The target is a hemerythrin HHE cation binding domain-containing protein from Rhodovibrio, with the sequence: MALADRPLVFIRAQINSLRALIDMLESLGEAGDGARRAAVCSYLCTRLLAVLQDRRANVLPVMGRRAAPEDDADHLSESLTTSYDAVQANAELLVYALADTSTAERPLPRPALDAARTLALHLRQMVSLESSVLVPLLRVRLTTADEELLAAAFRARRESWPGWSRAAR

The starting design is a minibinder of 75 residues: MSEYLSKKEARKQFKKALKKVEKLEKKYKEGGKAIPDEIADLKFMLLAQENKFDKGKLTKEDLEEVDEQIEELEK

The predicted pose of the binder on its target:
């Protein structure tokens, strides 16, 4: 757990990998891109779910406890939760659409292509809100004890659950 | 401000980043540790950058993002 001891660095690293996911999703679907399809599917089934759980179970509650009245934390939390729900739902749809890898030498069918582009749209909205509002707020409001709490939670999730992040429906 | 790297420079810089990530991965394997999520993320980021390289759209900023994350892991 190389970066988990530094929760804000860890979160920024997650955002960077989500930007890479967005880039992949926006270009996905060309004939012969089976390796990229497999990498996206693996990321969605393992890494994305862990990131969303980090946010829902740990980051949002701490943000809510530390926010000042002027931060409008209830609205931010609602907006982020809507984004996380949309991302998770569309990630599940895309994983289902990508389950047939026998067509790797053919362009993706339209339903799969639409699912990839829709997921990318929701991820762009999520990443924009996180990078422009959530992360700066956390940087200003979190105490050292809050950071220790987040670090422990991030570490525990990954240590107690090797390989759990499957797309479950 | 951002400009696409030439194909020659992009290939050179991409291969350099890939070797750095492979070295980090080897360090964790030799230490008997599971490969951390952060290294898997770097490998995924490089796959995305390979696609941008193939299309002539790799930027210096793309590679700087990877280098910054490698530096944080090398602390």
């Amino acid at each position: 757990m190389a970066l988990a001891d530094r929760p804000l660095v860890f979160i920024r690293a997650q955002i960077n990998s989500l930007r890479a996911l967005i880039d992949m999703l926006e270009s996905l679907g060309e004939a012969g891109d089976g390796a990229r399809r497999a990498a996206v599917c693996s990321y969605l089934c393992t890494r994305l779910l862990a990131v969303l759980q980090d946010r829902r179970a740990n980051v949002l509650p701490v943000m809510g406890r530390r926010a000042a009245p002027e931060d409008d934390a209830d609205h931010l939390s609602e907006s982020l939760t809507t984004s996380y729900d949309a991302v998770q739902a569309n990630a599940e749809l895309l994983v289902y659409a990508l389950a047939d890898t026998s067509t790797a030498e053919r362009p993706l069918p339209r339903p799969a292509l639409d699912a990839a582009r829709t997921l990318a749209l929701h991820l762009r909205q999520m990443v924009s809100l996180e990078s422009s509002v959530l992360v700066p707020l956390l940087r200003v409001r979190l105490t050292t004890a809050d950071e220790e709490l987040l670090a422990a939670a991030f570490r525990a999730r990954r240590e107690s659950w090797p390989g759990w992040s499957r797309a479950a429906r | 401000m951002s400009e696409y790297l030439s194909k020659k420079e992009a290939r050179k810089q991409f291969k350099k980043a890939l070797k750095k990530v492979e070295k980090l991965e080897k360090k964790y394997k030799e230490g008997g540790k599971a490969i951390p999520d952060e290294i898997a993320d770097l490998k995924f980021m490089l796959l995305a950058q390979e696609n941008k390289f193939d299309k002539g759209k790799l930027t210096k900023e793309d590679l700087e993002e990877v280098d910054e994350q490698i530096e944080e892991l090398e602390k």

The site is a largely helical surface with a nonpolar patch formed by target residues Ala20, Leu21, Met24, Ala39, Val40 and Tyr43. The binder's second helix lays Phe44 across this patch, while its Leu47 and Ala48 meet target Met24 and its Met45 lies along target Asn16, Ser17 and Ala20. Around them, binder residues Asp37, Asp41 and Lys55 form salt bridges with target Arg158, Arg47 and Glu30, respectively. The binder's third helix runs from target Arg19, past Ala13, to Arg6 and Leu3 near the target's amino terminus.

All the structures and effects described here are computed predictions, and none has been checked by experiment. Each mutant is made from, and compared with, the best design so far, called the reference.

The first mutant changes binder Glu65 to Tyr. Computed scoring against the target places it far below the reference. Glu65, on the third helix, rests against target Asn16 and pairs with the positive charge of target Arg19. Tyrosine is bulkier and uncharged, so it cannot keep that salt bridge. The mutant has no reliably modelled position on the target, however, and what the ring does instead cannot be seen. The starting design remains the reference.

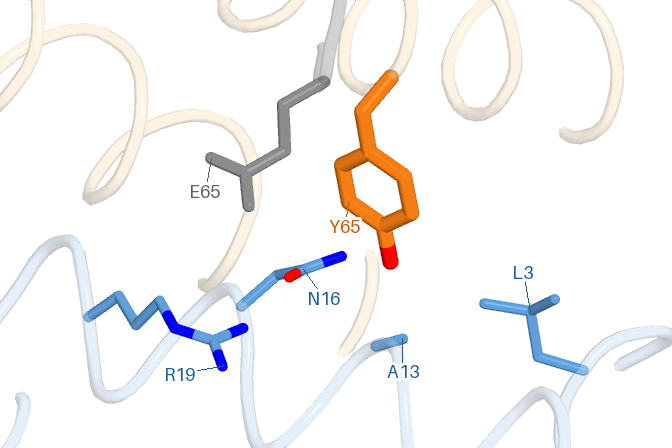
Binder Glu65 to Tyr, with the old side chain in gray, the new one in orange, and target Leu3, Ala13, Asn16 and Arg19 in blue. The close-ups each come from a single predicted structure, whose polar contacts are dashed; the discussion ignores those that don't recur across predictions.

The next mutant combines Leu47 to Met with Glu65 to Tyr, and is thought to leave the binder better able to bind the target in the modelled complex. On the second helix, Leu47 touches only target Met24, whereas the longer, unbranched methionine also reaches target Arg36 and Ala39. Binder Tyr65 now lies against target Asn16 and Arg19 and forms a hydrogen bond with the arginine.

Only Met47 separates this mutant from the previous one, so it accounts for the recovery, plausibly by covering more of the edge of the nonpolar patch. The salt bridge at position 65 is evidently dispensable in this setting. Whether the tyrosine helps or is merely tolerated is unknown, because Met47 is not tried without it. Both substitutions pass into the new reference.

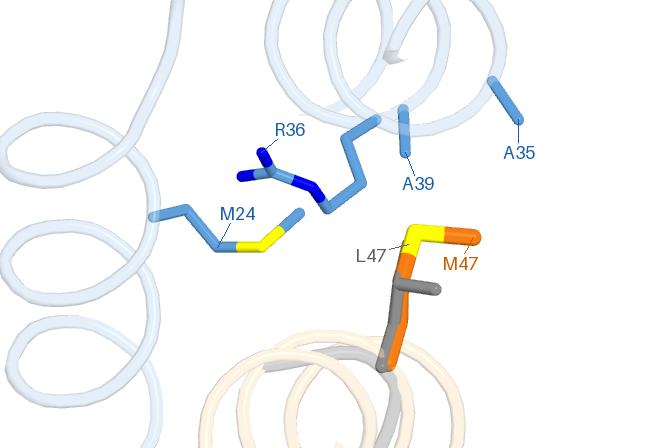
Binder Leu47 to Met, with target Met24, Ala35, Arg36 and Ala39.

Met47 to Tyr, together with Gln69 to Lys, is expected to weaken the complex greatly. In the reference, binder Met47 fits among target Met24, Arg36 and Ala39, and binder Gln69 leans on target Ala13. No dependable arrangement emerges for the mutant. A rigid ring may not fit where the flexible methionine does, or the lysine may be unwelcome beside a target helix that carries Arg12 and Arg19. The loss cannot be assigned to either substitution, and neither is kept.

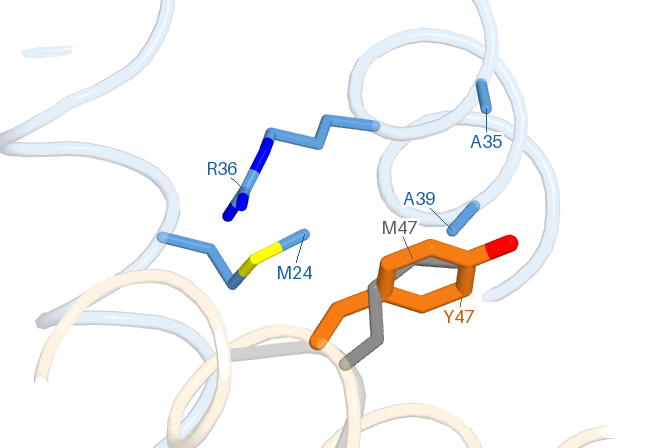
Binder Met47 to Tyr, with target Met24, Ala35, Arg36 and Ala39.

Introduced into the reference, Lys52 to Leu is predicted to loosen binding severely. In the reference, this second-helix lysine lies against target Asp23 and forms a salt bridge with it. Leucine offers a carboxylate neither charge nor hydrogen bond, and the mutant cannot be placed on the target with any certainty. A likely reason is that Asp23 loses its partner and faces a nonpolar group instead. Lys52 stays.

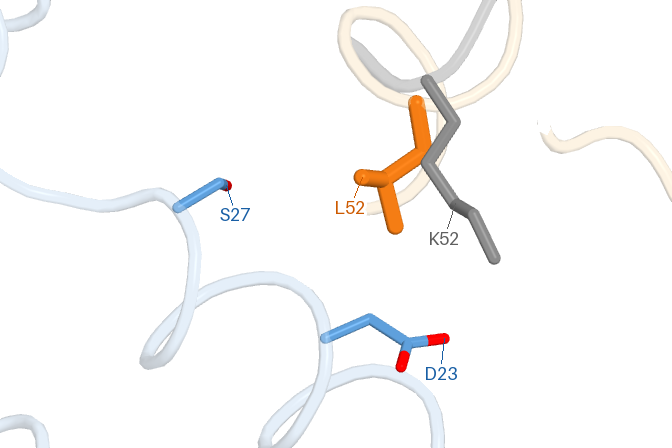
Binder Lys52 to Leu, with target Asp23 and Ser27.

The Gln69 to Asn mutant is predicted to bind the target better. Glutamine at this third-helix position simply rests on target Ala13. Asparagine keeps that contact and adds hydrogen bonds to the backbone of Ala13 and to target Asn16. The two side chains carry the same amide and differ by a single methylene, so the gain is probably geometric, with the shorter chain holding the amide where partners are available. Asn69 joins Met47 and Tyr65 in the reference.

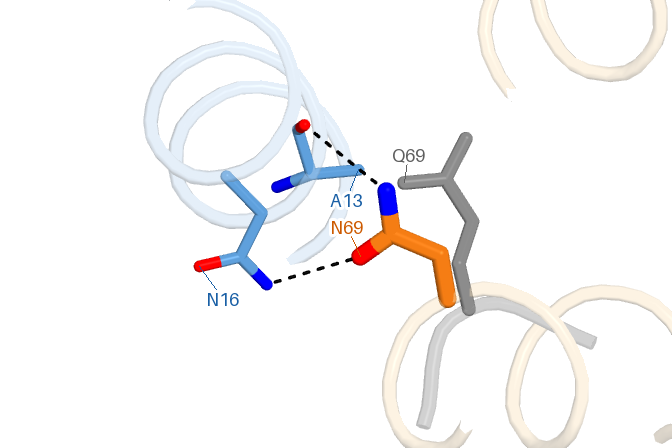
Binder Gln69 to Asn, with target Ala13 and Asn16.

For Gly31 to Ala with Ala40 to Lys, the computed ranking is about level with the reference. Binder position 31, in the first helix, has no persistent contact with the target as either residue. Ala40, in the second helix, only grazes target Arg47, and the lysine makes no lasting contact in its place. Little is lost or gained at the interface, and the reference is unchanged.

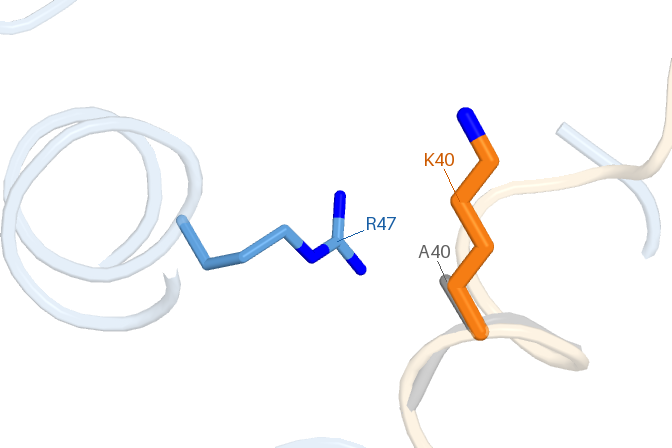
Binder Ala40 to Lys, with target Arg47.

Glu72 to Ala is expected to leave the binder about as able to bind as before. Near the end of the third helix, Glu72 touches target Leu3 and Val9 and holds target Arg6 through both a salt bridge and a backbone hydrogen bond. Alanine retains the Leu3 contact and the backbone bond but gives up the rest. The ion pair therefore seems to add little, as is common where water competes for the charges. The substitution is not carried forward.

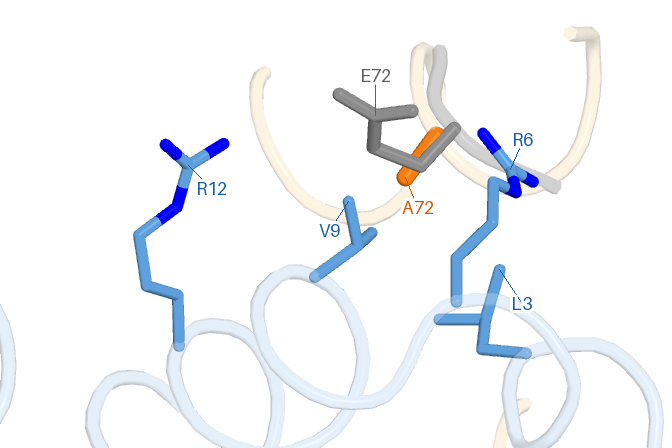
Binder Glu72 to Ala, with target Leu3, Arg6, Val9 and Arg12.

Gln49 to Asn with Lys75 to Ser is expected to leave the strength of the complex essentially unchanged. Binder position 49 makes no steady contact before or after. At the binder's carboxyl terminus, Lys75 puts a positive charge near target Arg6, and serine replaces this apparent repulsion with a hydrogen bond. That looks favorable, and the contacts do not explain the lack of a gain, although a chain end may be too mobile to profit. Neither substitution is adopted.

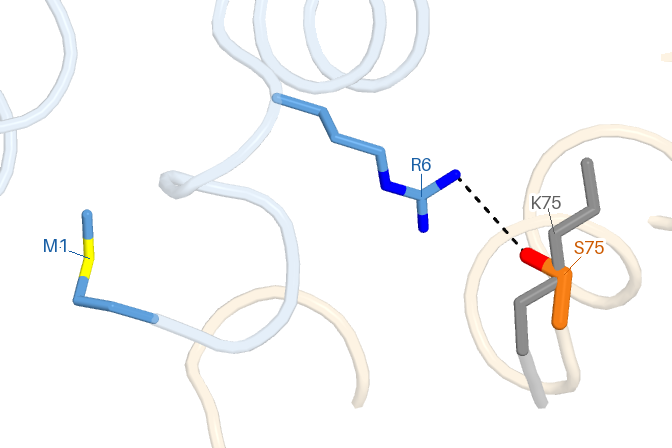
Binder Lys75 to Ser, with target Met1 and Arg6.

Built into the reference together, Glu72 to Ala and Leu73 to Ile roughly preserve predicted binding. Ala72 again loses the salt bridge to target Arg6 and the contact with target Val9, while keeping the backbone hydrogen bond. Ile73 touches target Leu3, as leucine does, and reaches target Ala2 as well. These exchanges at the rim of the site bring no net advantage, and the reference stands.

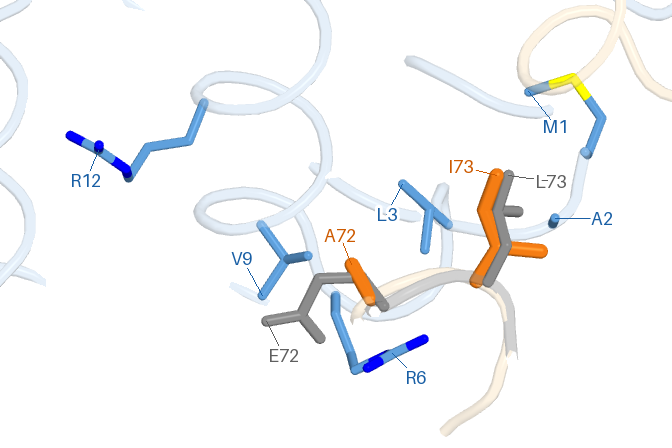
Binder Glu72 to Ala and Leu73 to Ile, with target Met1, Ala2, Leu3, Arg6, Val9 and Arg12.

The mutant carrying only Ala40 to Lys is computed to bind about as well as the reference. The glancing contact with target Arg47 disappears, as it does when Ala31 is present. A positive charge near an arginine could be costly, but the flexible lysine presumably turns toward solvent. The reference keeps Ala40.

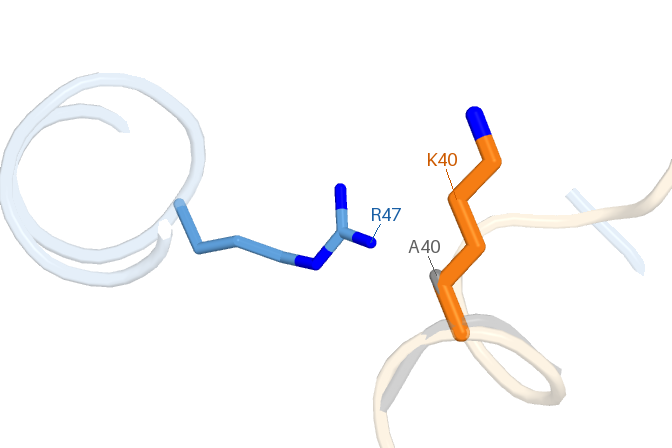
Binder Ala40 to Lys as a single substitution, with target Arg47.

With Lys23 to Glu, the prediction places the mutant roughly level with the reference. This reverses a charge on the binder's first helix, where neither side chain engages the target. Charge appears to matter little without a partner across the interface, and Lys23 is retained.

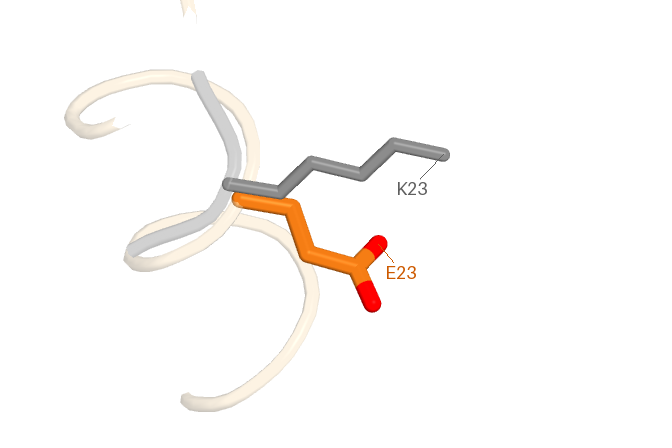
Binder Lys23 to Glu, with no target residue near enough to be drawn.

Leu73 to Ile on its own is predicted to leave the binder about equally able to bind. Moving the branch of this third-helix side chain preserves the contact with target Leu3 and adds one with target Ala2. Since Glu72 to Ala is also neutral alone, the result for the pair is unlikely to conceal a large gain cancelled by a large loss. Leu73 remains.

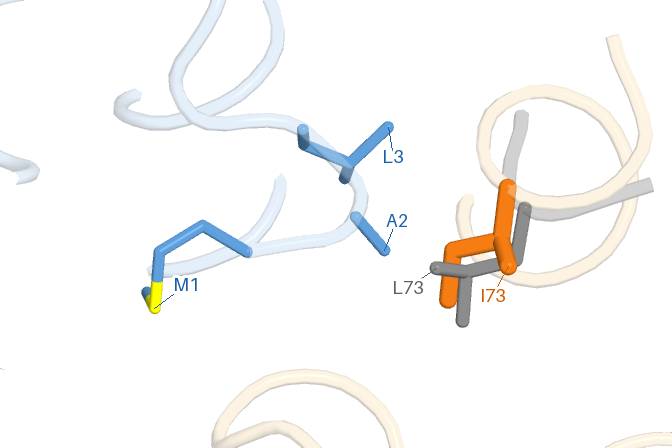
Binder Leu73 to Ile, with target Met1, Ala2 and Leu3.

Ile35 to Leu is expected to make no real difference to the complex. The residue sits in the loop between the binder's first and second helices, and neither isomer holds a contact with the target. The exchange conserves size and nonpolar character, and it is not taken up.

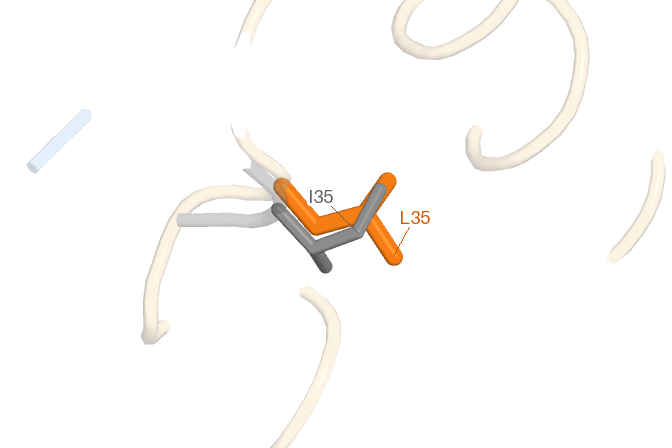
Binder Ile35 to Leu, with no target residue close enough to show.

Placed in the reference, Phe14 to Tyr keeps modelled binding about where it is. The substitution adds a hydroxyl to a ring on the binder's first helix, and neither ring has a stable contact with the target. The reference retains Phe14.

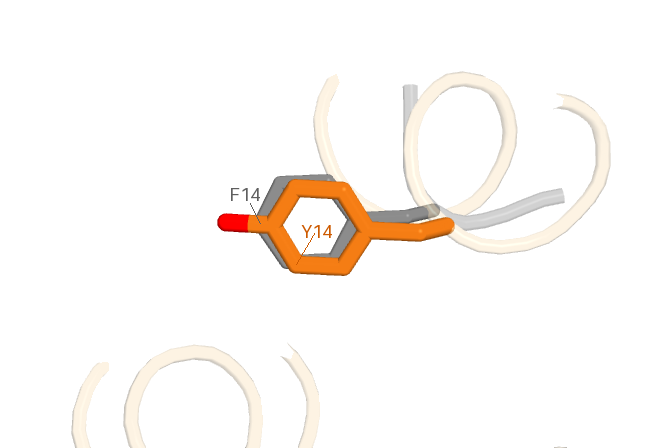
Binder Phe14 to Tyr, with no target residue in drawing range.

The mutant combining Phe44 to Ile and Lys55 to His is predicted to bind far worse. Binder Phe44 spans the nonpolar patch, touching target Ala20, Leu21, Met24, Ala39, Val40 and Tyr43. Binder Lys55, in the loop after the second helix, pairs with target Glu30, although it also lies near the like charge of target Arg36. The mutant yields no trustworthy bound structure. The smaller, beta-branched isoleucine probably covers the patch poorly, and a mostly neutral histidine would be a weaker partner for Glu30. Either change or both could be responsible, and both are discarded.

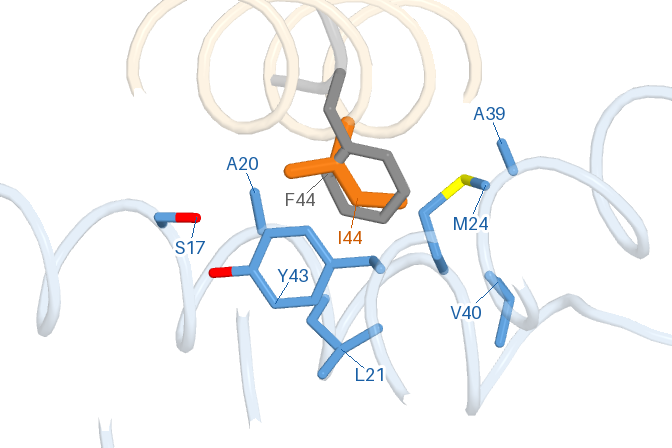
Binder Phe44 to Ile, with target Ser17, Ala20, Leu21, Met24, Ala39, Val40 and Tyr43.

For Lys7 to Pro with Leu18 to Lys, computed scoring gives about the same standing as the reference. Both positions belong to the binder's first helix and lack sustained contact with the target before and after. Proline can interrupt a helix, and lysine in place of leucine can disturb nonpolar packing, but no such cost shows in the predicted binding. Neither substitution is kept.

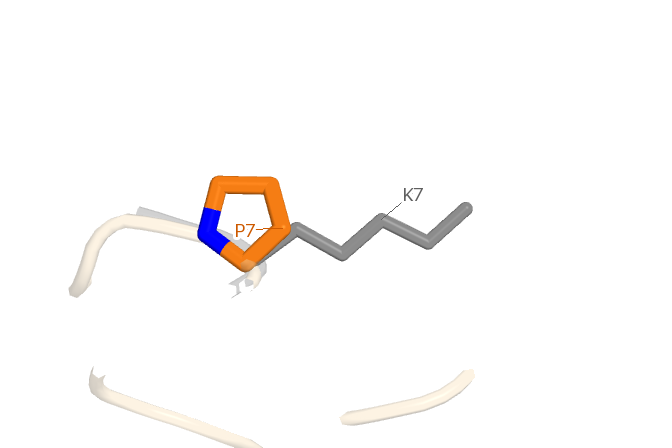
Binder Lys7 to Pro, with no target residue near enough to appear.

The best design overall carries Leu47 to Met, Glu65 to Tyr and Gln69 to Asn. It is predicted to be far better than the starting design, and its interface is modelled with confidence. Its sequence is: MSEYLSKKEARKQFKKALKKVEKLEKKYKEGGKAIPDEIADLKFMLMAQENKFDKGKLTKEDLEYVDENIEELEK

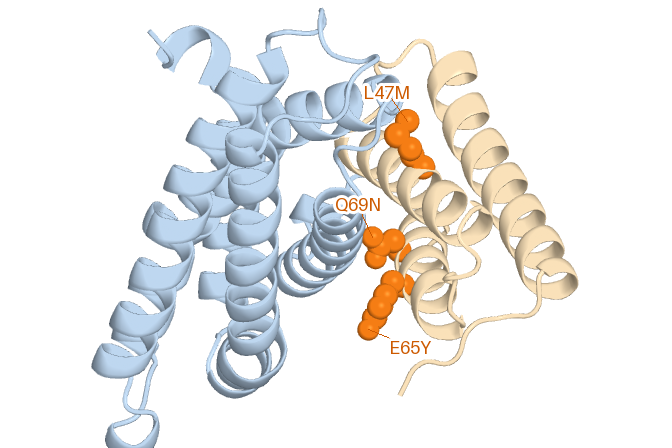
The whole final complex, with the target in pale blue, the binder in pale orange, and the substituted side chains Met47, Tyr65 and Asn69 as orange spheres.

The predictions favor a binder whose second helix covers the nonpolar patch around target Ala20 and Met24. In the best design, the aromatic Phe44 lies at the center, Met45 and the small Ala48 sit alongside, and a flexible methionine at position 47 extends toward target Arg36 and Ala39. Complementary charges border the patch. The evidence is clearest for binder Lys52 opposite target Asp23, while binder Asp41 and Lys55 pair with target Arg47 and Glu30. On the third helix, the predictions favor a short amide at position 69 that can hydrogen bond to target Asn16 and the backbone of Ala13. Binder Tyr65 fits against target Asn16 and Arg19, but is supported only in company with Met47.

The predictions disfavor leucine at binder position 52, Tyr65 while position 47 is still leucine, and the combinations of Tyr47 with Lys69 and Ile44 with His55, whose members are not tested separately. The substitutions tried in the binder's first helix, at positions 35, 40 and 49, and near its carboxyl terminus are tolerated but bring no predicted gain.